Side-chain swaps in a minibinder against the UPF0342 protein M6_Spy0643

The binder covered a long, mostly helical surface of M6_Spy0643, a UPF0342 protein from Bacillota. This surface ran from a methionine-rich helix end and loop, across aromatic and aliphatic side chains bordered by glutamines and glutamates, to a mixed charged and hydrophobic stretch near the C terminus. All structures and outcomes were model predictions, and experiments might show otherwise.

Target sequence: MSQEIYDYANQLERAVRALPEYQKVLEVKEAIQADASASQLFDEFVAMQEKIQGMMQSGQMPTAEEQTSIQELSQKIEANDQLKAYFEAQQALSVYMSDIERIVFAPLKDLVK

Starting binder sequence: MRRRRRRRRRRFLRIMRRYVRLFRNLFRKANRGGQNNKVFLLFLLYLVRYARRLVRRALQEQIDDHDDEDEEEIIEIENALHELILRIRKKLR

Predicted starting complex, target first:
């Protein structure tokens, strides 16, 4: 029985990878990697995400300057068609991921009621 | 050992409350700007979901420790993050 739950998890992984939304993200990411200016801007955005995530884990708050930098970087991305398409595709995929998370974690949430 | 994990968890929860306030403030500013801010809202959504994942991890830790001292606070924070996720998604539609 416990091995069965991991088999389901592996099947879910395969199903996610098979989503057209997942494939679209891969396609646009490949196009970004082939464009030097888009790739550089994408790397800056990823680095900012990782920085803020690390700050959450270490108990630090972003400064007002860092918050402003996030907004400025977001506007640069909004002006780039390939990067905009990437984040729109990520949004579509995130709907599936959010629903999966809600379903998977419902039992844990029920245990604390 | 349980006392040290509890103090670390309490510090973590204090930080998450500050992040909830920060996220709400950033969302409010994005709603008032009138500028194209879809990418910023998506970035914010990603961060809020990440924070919720961390809070859920703290909930699992408490269950594993058979410790319910912080249960209500963890649930309150998780609910606040969930509500914000829904609001951001509604704005993105």
């Amino acid at each position: 029985m416990s091995q069965e739950i991991y088999d389901y998890a592996n099947q879910l992984e395969r199903a996610v990878r098979a989503l057209p939304e997942y494939q679209k993200v891969l396609e646009v990411k490949e196009a970004i990697q082939a464009d030097a200016s888009a790739s550089q801007l994408f790397d800056e955005f990823v680095a900012m995400q990782e920085k803020i995530q690390g700050m959450m884990q270490s108990g630090q708050m972003p400064t007002a300057e860092e918050q402003t930098s996030i907004q400025e970087l977001s506007q640069k991305i909004e002006a780039n068609d390939q990067l905009k398409a990437y984040f729109e595709a990520q949004q579509a995929l995130s709907v599936y991921m959010s629903d999966i998370e809600r379903i998977v974690f419902a039992p844990l949430k029920d245990l604390v009621k | 050992m349980r006392r040290r994990r509890r103090r670390r968890r309490r510090r973590f929860l204090r930080i998450m409350r500050r992040y909830v306030r920060l996220f709400r403030n950033l969302f409010r500013k994005a709603n008032r700007g009138g500028q194209n801010n879809k990418v910023f809202l998506l970035f914010l959504l990603y961060l809020v979901r990440y924070a919720r994942r961390l809070v859920r991890r703290a909930l699992q830790e408490q269950i594993d420790d058979h410790d319910d001292e912080d249960e209500e606070e963890i649930i309150e924070i998780e609910n606040a993050l969930h509500e914000l996720i829904l609001r951001i998604r509604k704005k993105l539609r």

In the starting 93-residue minibinder, helix 1 lay against target M56 to P62, helix 2 ran the length of the site, and helix 3 reached target S98, K109 and V112. Each design was made from the running best, initially this starting binder, and compared with it.

1. If R52G+R56H were made, binding would probably be unchanged, according to the prediction. On helix 2, binder R52 had formed a salt bridge with target E101, and binder R56 had rested on target F105. Neither replacement kept a steady contact, suggesting that these arginines contributed little on balance. The swaps were not kept.

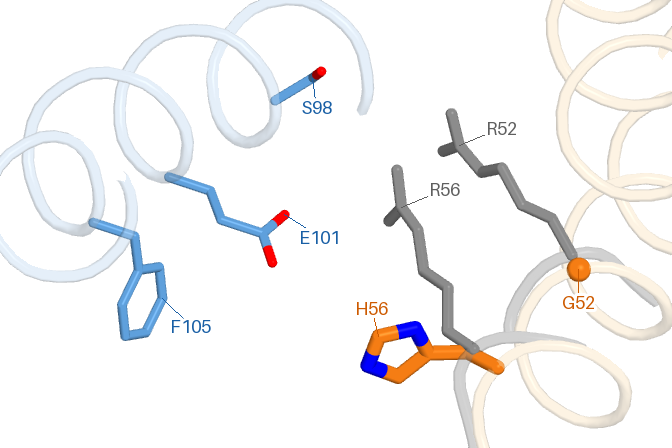
R52G+R56H near target S98, E101 and F105, with old side chains gray, new ones orange and target residues blue. Dashes in these pictures mark polar contacts in a single prediction; the description keeps to bonds found in a majority of the models.

2. With I15L+V39Q+F43H installed, the binder was predicted to be equivalent. Binder L15 extended from target G59 to M56 and M61. On helix 2, Q39 lost target F87 and a backbone hydrogen bond to target E78, while H43 stayed on target F45 and hydrogen-bonded to target S74. New polar interactions may have offset lost hydrophobic contact. The starting binder was retained.

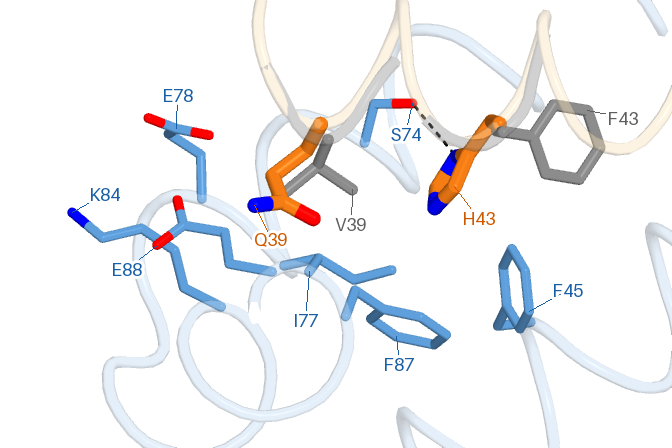
V39Q+F43H among target F45, S74, I77, E78, K84 and F87.

3. D64R+E78L on the binder left predicted binding level with the running best. Binder position 64 had no lasting contact in either form. On helix 3, leucine removed the salt bridge from binder E78 to target K109, a pairing perhaps worth little against competition from water. Neither swap was carried forward.

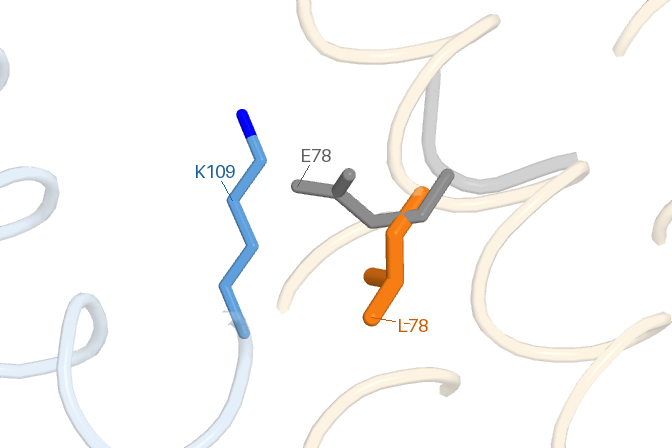
Binder E78L beside target K109.

4. The modelled grip of the R18L+L26A+N36Q variant neither tightened nor loosened. Binder L18 lay on target M61 as arginine had, so a hydrocarbon segment appeared sufficient there. Binder L26 and the loop residue N36 had only grazed the target, leaving little to lose. The running best stood.

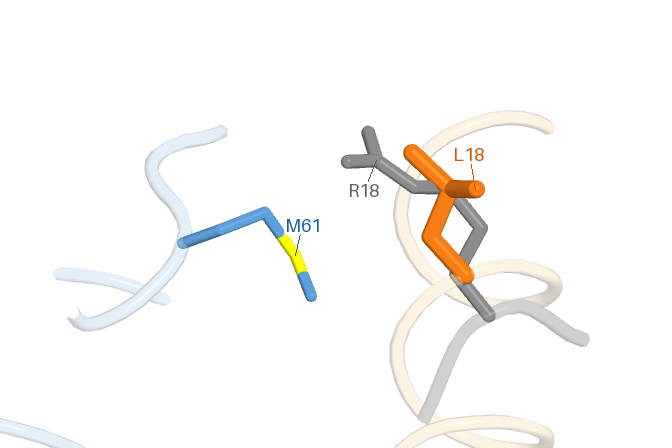
R18L beside target M61.

5. If R11Q+F23T+F40N were made, binding would be expected to suffer. Binder F23 had lain against target M56, a contact threonine did not keep. Binder F40 had covered target I70 and Q71, whereas asparagine met target S74 instead. Binder R11 had been marginal, so lost aromatic packing was the likelier cause, although neither phenylalanine could be singled out. The design was dropped.

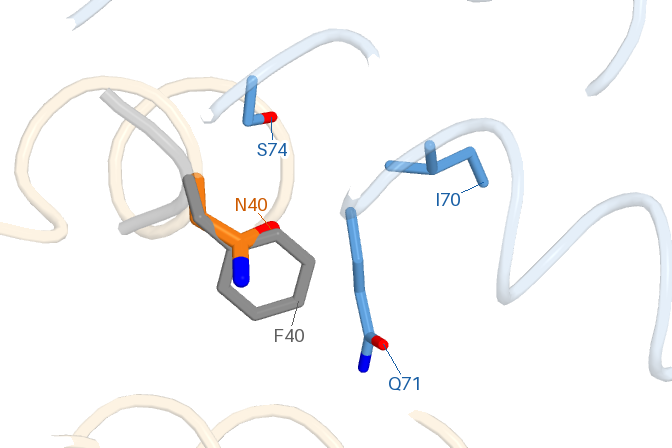
F40N with target I70, Q71 and S74.

6. With R11Q+L22F installed, the computed result was an equivalent binder, and the swaps were set aside. Binder F22 kept leucine's contacts with target M61 and P62 and also reached target Q67, without evident benefit. Binder Q11 again made no steady contact, and its tolerance here pointed further to the lost phenylalanines in design 5.

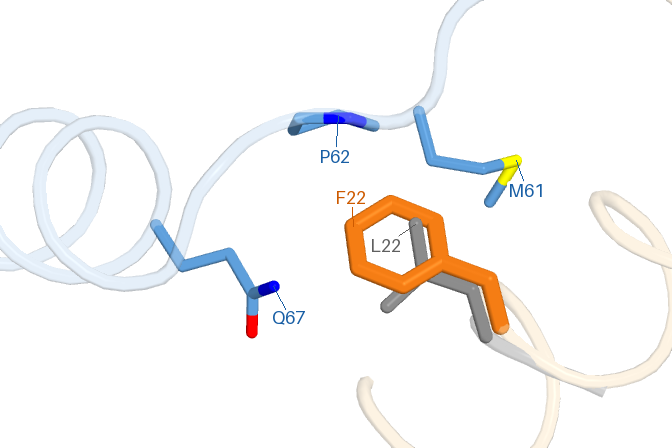
L22F with target M61, P62 and Q67.

7. F40L+L47Q+R89N left predicted binding flat against the running best. Binder L40 only brushed the patch that phenylalanine had covered, and binder N89 gave up hydrogen bonds to target S94 and S98. Binder Q47 stayed against target I52 and M56 and added a hydrogen bond to the backbone of target Q49, which may have compensated. None was adopted.

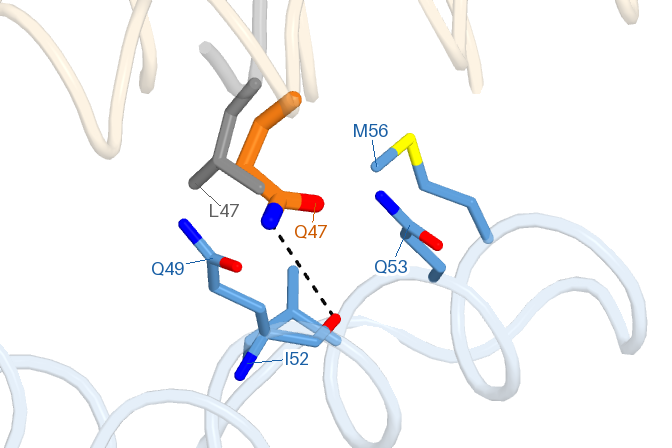
L47Q among target Q49, I52, Q53 and M56.

8. The predicted grip of the K38R+H82E variant tightened. Binder K38 had only skimmed target E78 and E88, whereas arginine, with its broad charged group, lay against target E88 and formed a salt bridge. On helix 3, E82 came just within reach of target R102, where histidine had made no steady contact. Better charge matching was a plausible cause, but the swaps were not separated. This design became the running best.

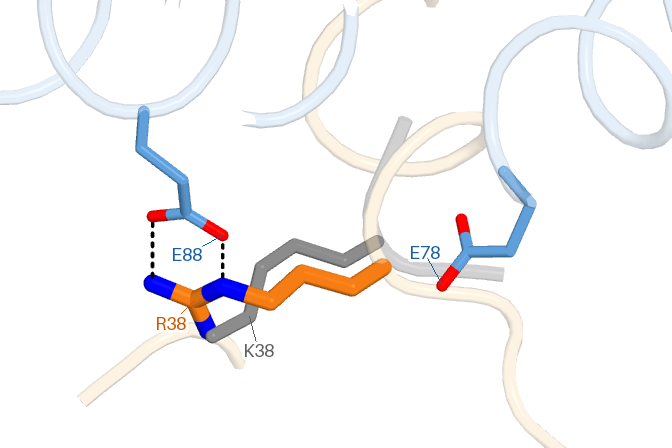
K38R with target E78 and E88.

9. If Y19I+L26T+N79Y were made, binding would be severely compromised, according to the prediction. Binder Y19 had contacted target M56, Q60, M61 and P62 and hydrogen-bonded to the backbone of target Q60; isoleucine held only the methionines. Binder Y79 lost asparagine's hydrogen bond to target K109, and binder T26 lost a faint contact. A poorer fit to the target loop probably contributed, though both ends of the interface had changed. The design was dropped.

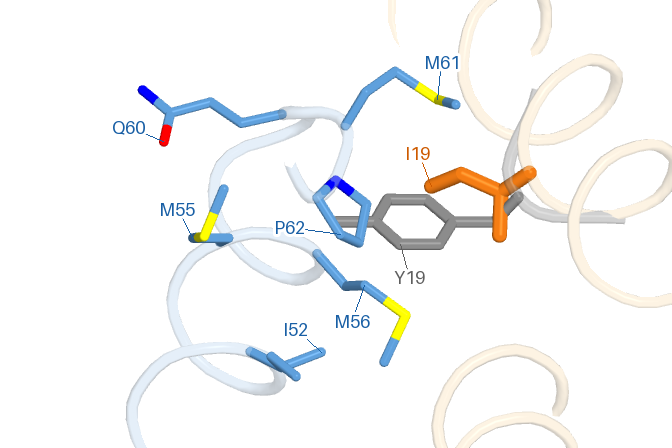
Y19I with target M56, Q60, M61 and P62.

10. With R18L+L42Y installed, the binder was modelled as equivalent. Binder L18 again met target M61, and binder Y42 occupied leucine's place on target F87 and Q91, which apparently had room for a ring. The salt bridge from binder R38 to target E88 disappeared without a net penalty. The running best stood.

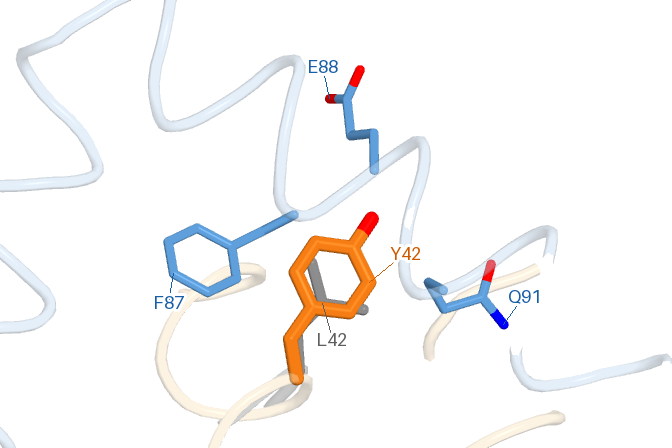
L42Y with target F87, E88 and Q91.

11. L26I+Q60L on the binder left computed binding where it was. Binder I26 remained at the fringe of target Q67, and binder L60 rested on target L108 as glutamine had. A more hydrophobic partner for that leucine brought no evident gain, and neither swap was kept.

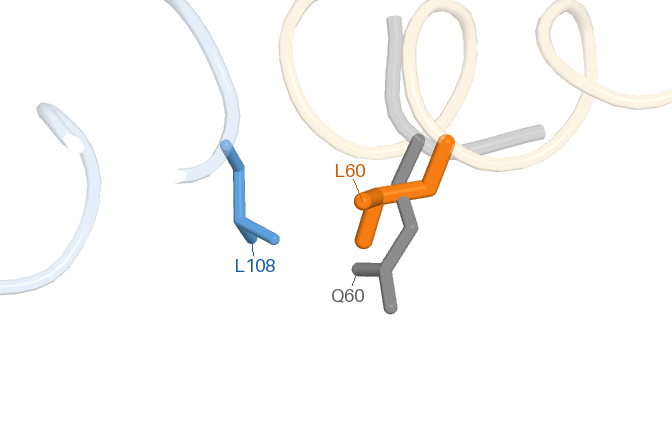
Binder Q60L beside target L108.

12. The modelled grip of the I15L+L45Y+I75Q variant held steady. Binder L15 again spread onto target M56 and M61, while binder Y45 only grazed target S94 and S98. On helix 3, Q75 lost isoleucine's contacts with target K109 and V112. Gain and loss may have cancelled, or both may have been small. The swaps were not retained.

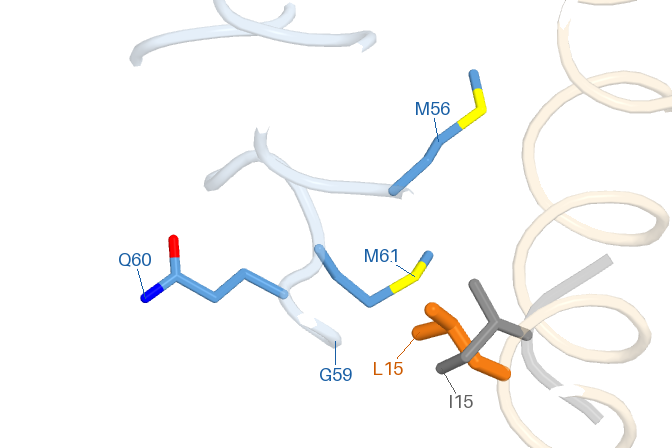
I15L with target M56, G59, Q60 and M61.

13. If Y19Q+R56L were made, binding would be expected to fall sharply. Binder Q19 touched target M56 and M61 but, although able to donate hydrogen bonds, lost the bond to the target Q60 backbone along with the contact to target P62. Binder L56 kept target F105 and added target L108 and K109, making position 19 the likelier source of the decline. The design was discarded.

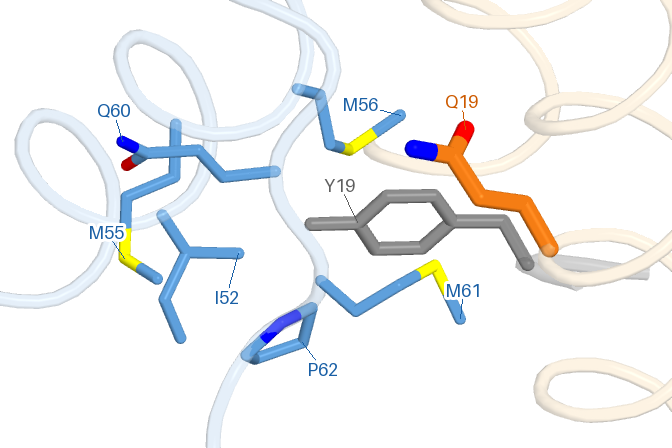
Y19Q with target M56, Q60, M61 and P62.

14. With R38G+R49Y+I63N installed, the binder was predicted to match the running best, which stayed in place. Binder Y49 exchanged a salt bridge with target E101 for contact with target S94 and S98, including a hydrogen bond to the S94 backbone. Binder G38 lost target E88, and binder N63 largely withdrew from target L108 and V112. Either the tyrosine compensated or those contacts were dispensable.

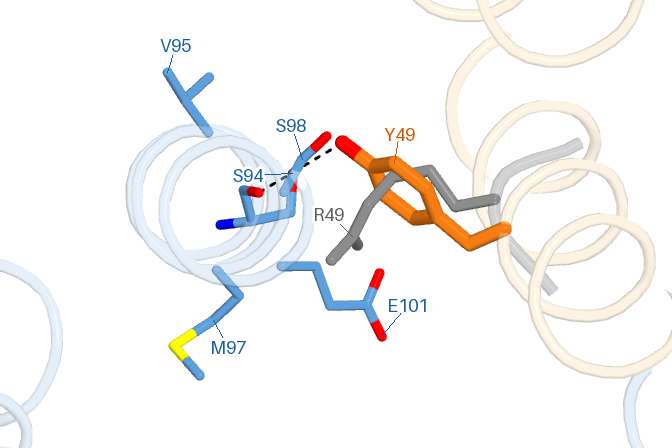
R49Y among target S94, V95, M97, S98 and E101.

15. Y19H+L54N on the binder put predicted binding far below the running best. Binder H19, aromatic but shorter than tyrosine, kept target M56 and M61 and lost target Q60 and P62, as isoleucine and glutamine had. This recurring pattern implicated the loop contacts. Binder N54 also gave up leucine's hold on target M56 and Q57 and may have shared the cost. Neither swap was kept.

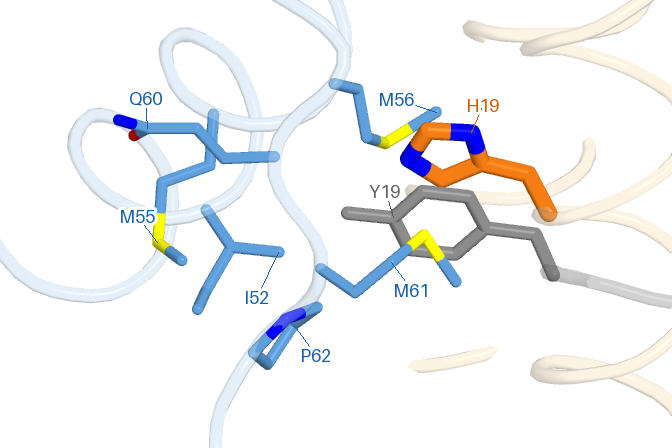
Y19H with target M56, Q60, M61 and P62.

16. The computed grip of the Y19W+L42I+I75L variant tightened. Binder W19 preserved the hydrogen bond to the target Q60 backbone and the contacts with target M56, M61 and P62, while its larger ring system also reached target I52 and M55. Binder I42 and L75 kept their predecessors' partners. Fuller hydrophobic packing by tryptophan was thus the likeliest explanation, though it was not tested alone. All three swaps entered the running best.

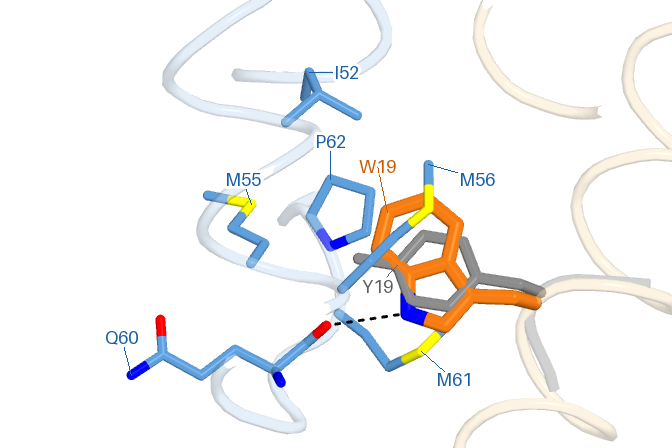
Y19W with target I52, M55, M56, Q60, M61 and P62.

17. If R56L+N79D were made, predicted binding would stay about the same. Binder L56 lay on target F105 and K109, and binder D79 turned a hydrogen bond with target K109 into a salt bridge, to no clear advantage. Tolerance of R56L here supported attributing the decline in design 13 mainly to Y19Q. The running best was unchanged.

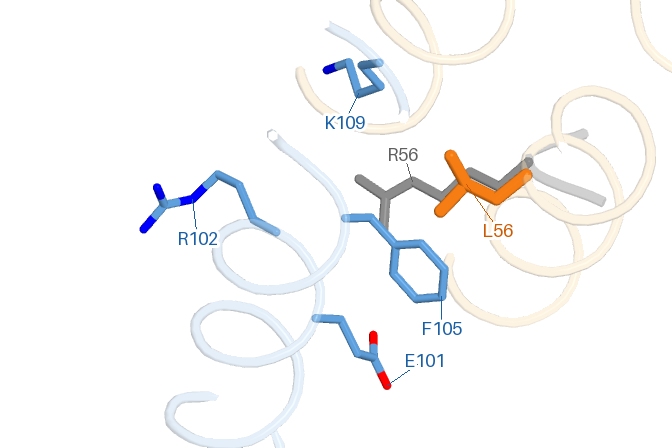
R56L with target E101, R102, F105 and K109.

18. With Q60I+L86D installed, the binder proved equivalent in the model. Binder I60 added target F105 to its contact with target L108. Binder D86 formed a salt bridge with target R102, where leucine had made no steady contact, but binder R52 and R89 also came close to that arginine. Repulsion may have offset the attraction. The swaps were set aside.

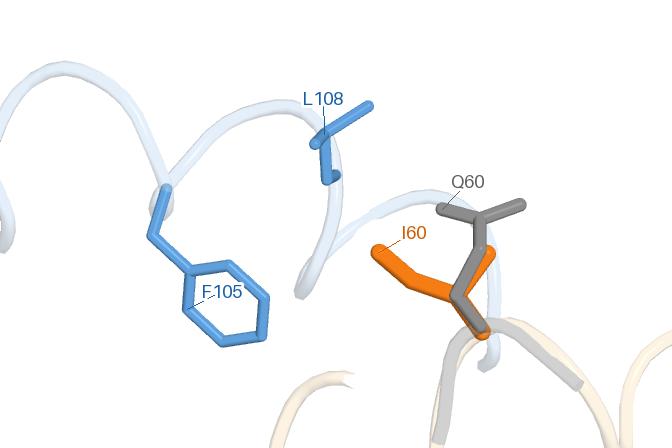
Binder Q60I with target F105 and L108.

19. A51E+R57M+Q60D on the binder left predicted binding flat. Binder E51 reached target M56 more fully than alanine had, presumably through its methylene groups, while binder M16 lost contact with that methionine. Binder M57 and D60 made no lasting contacts, the latter giving up target L108. None was carried forward.

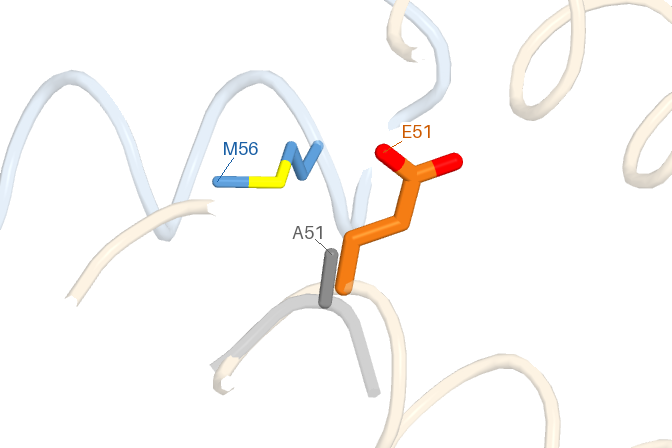
A51E beside target M56.

The overall best was design 16, which carried Y19W+K38R+L42I+I75L+H82E relative to the start. It was predicted to bind better than the starting binder, and its interface was modelled with confidence.

Final binder sequence: MRRRRRRRRRRFLRIMRRWVRLFRNLFRKANRGGQNNRVFLIFLLYLVRYARRLVRRALQEQIDDHDDEDEEEILEIENALEELILRIRKKLR

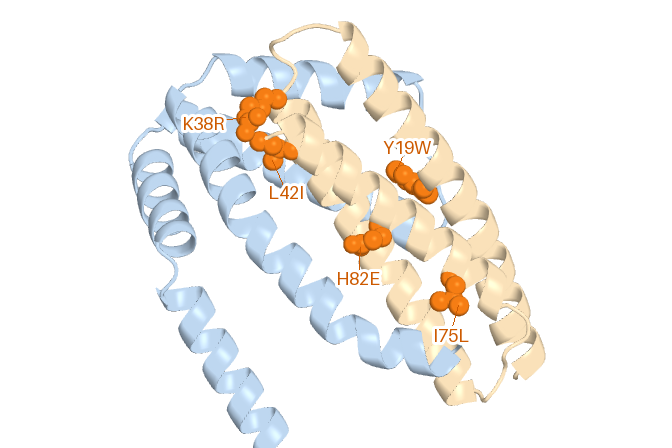
The whole final complex, with the target pale blue, the binder pale orange and side chains that differ from the start as orange spheres.

The predictions most clearly favored a large aromatic hydrogen-bond donor at binder position 19, able to cover target M56, M61 and P62 while bonding to the backbone of target Q60. Tyrosine met that description, and tryptophan also reached target I52 and M55. Every design with isoleucine, glutamine or histidine there fared far worse, although each carried other swaps. Keeping binder F23, F40 and L54 hydrophobic also appeared prudent, since small polar replacements occurred only in designs predicted to bind more weakly.

In the middle of the site, binder position 42 accepted leucine, isoleucine or tyrosine against target F87 and Q91, and positions 43 and 47 tolerated polar side chains that kept some packing and found a hydrogen bond. Binder R38 and E82, near target E88 and R102, were favored as a pair, although the R38 salt bridge could be lost without a net penalty. Along target E101 to V112, contacts were often added or removed with little predicted effect. The predictions therefore favored securing the methionine-rich patch and its loop backbone first, matching nearby charges second, and avoiding swaps that shrink the aromatic side chain at that loop.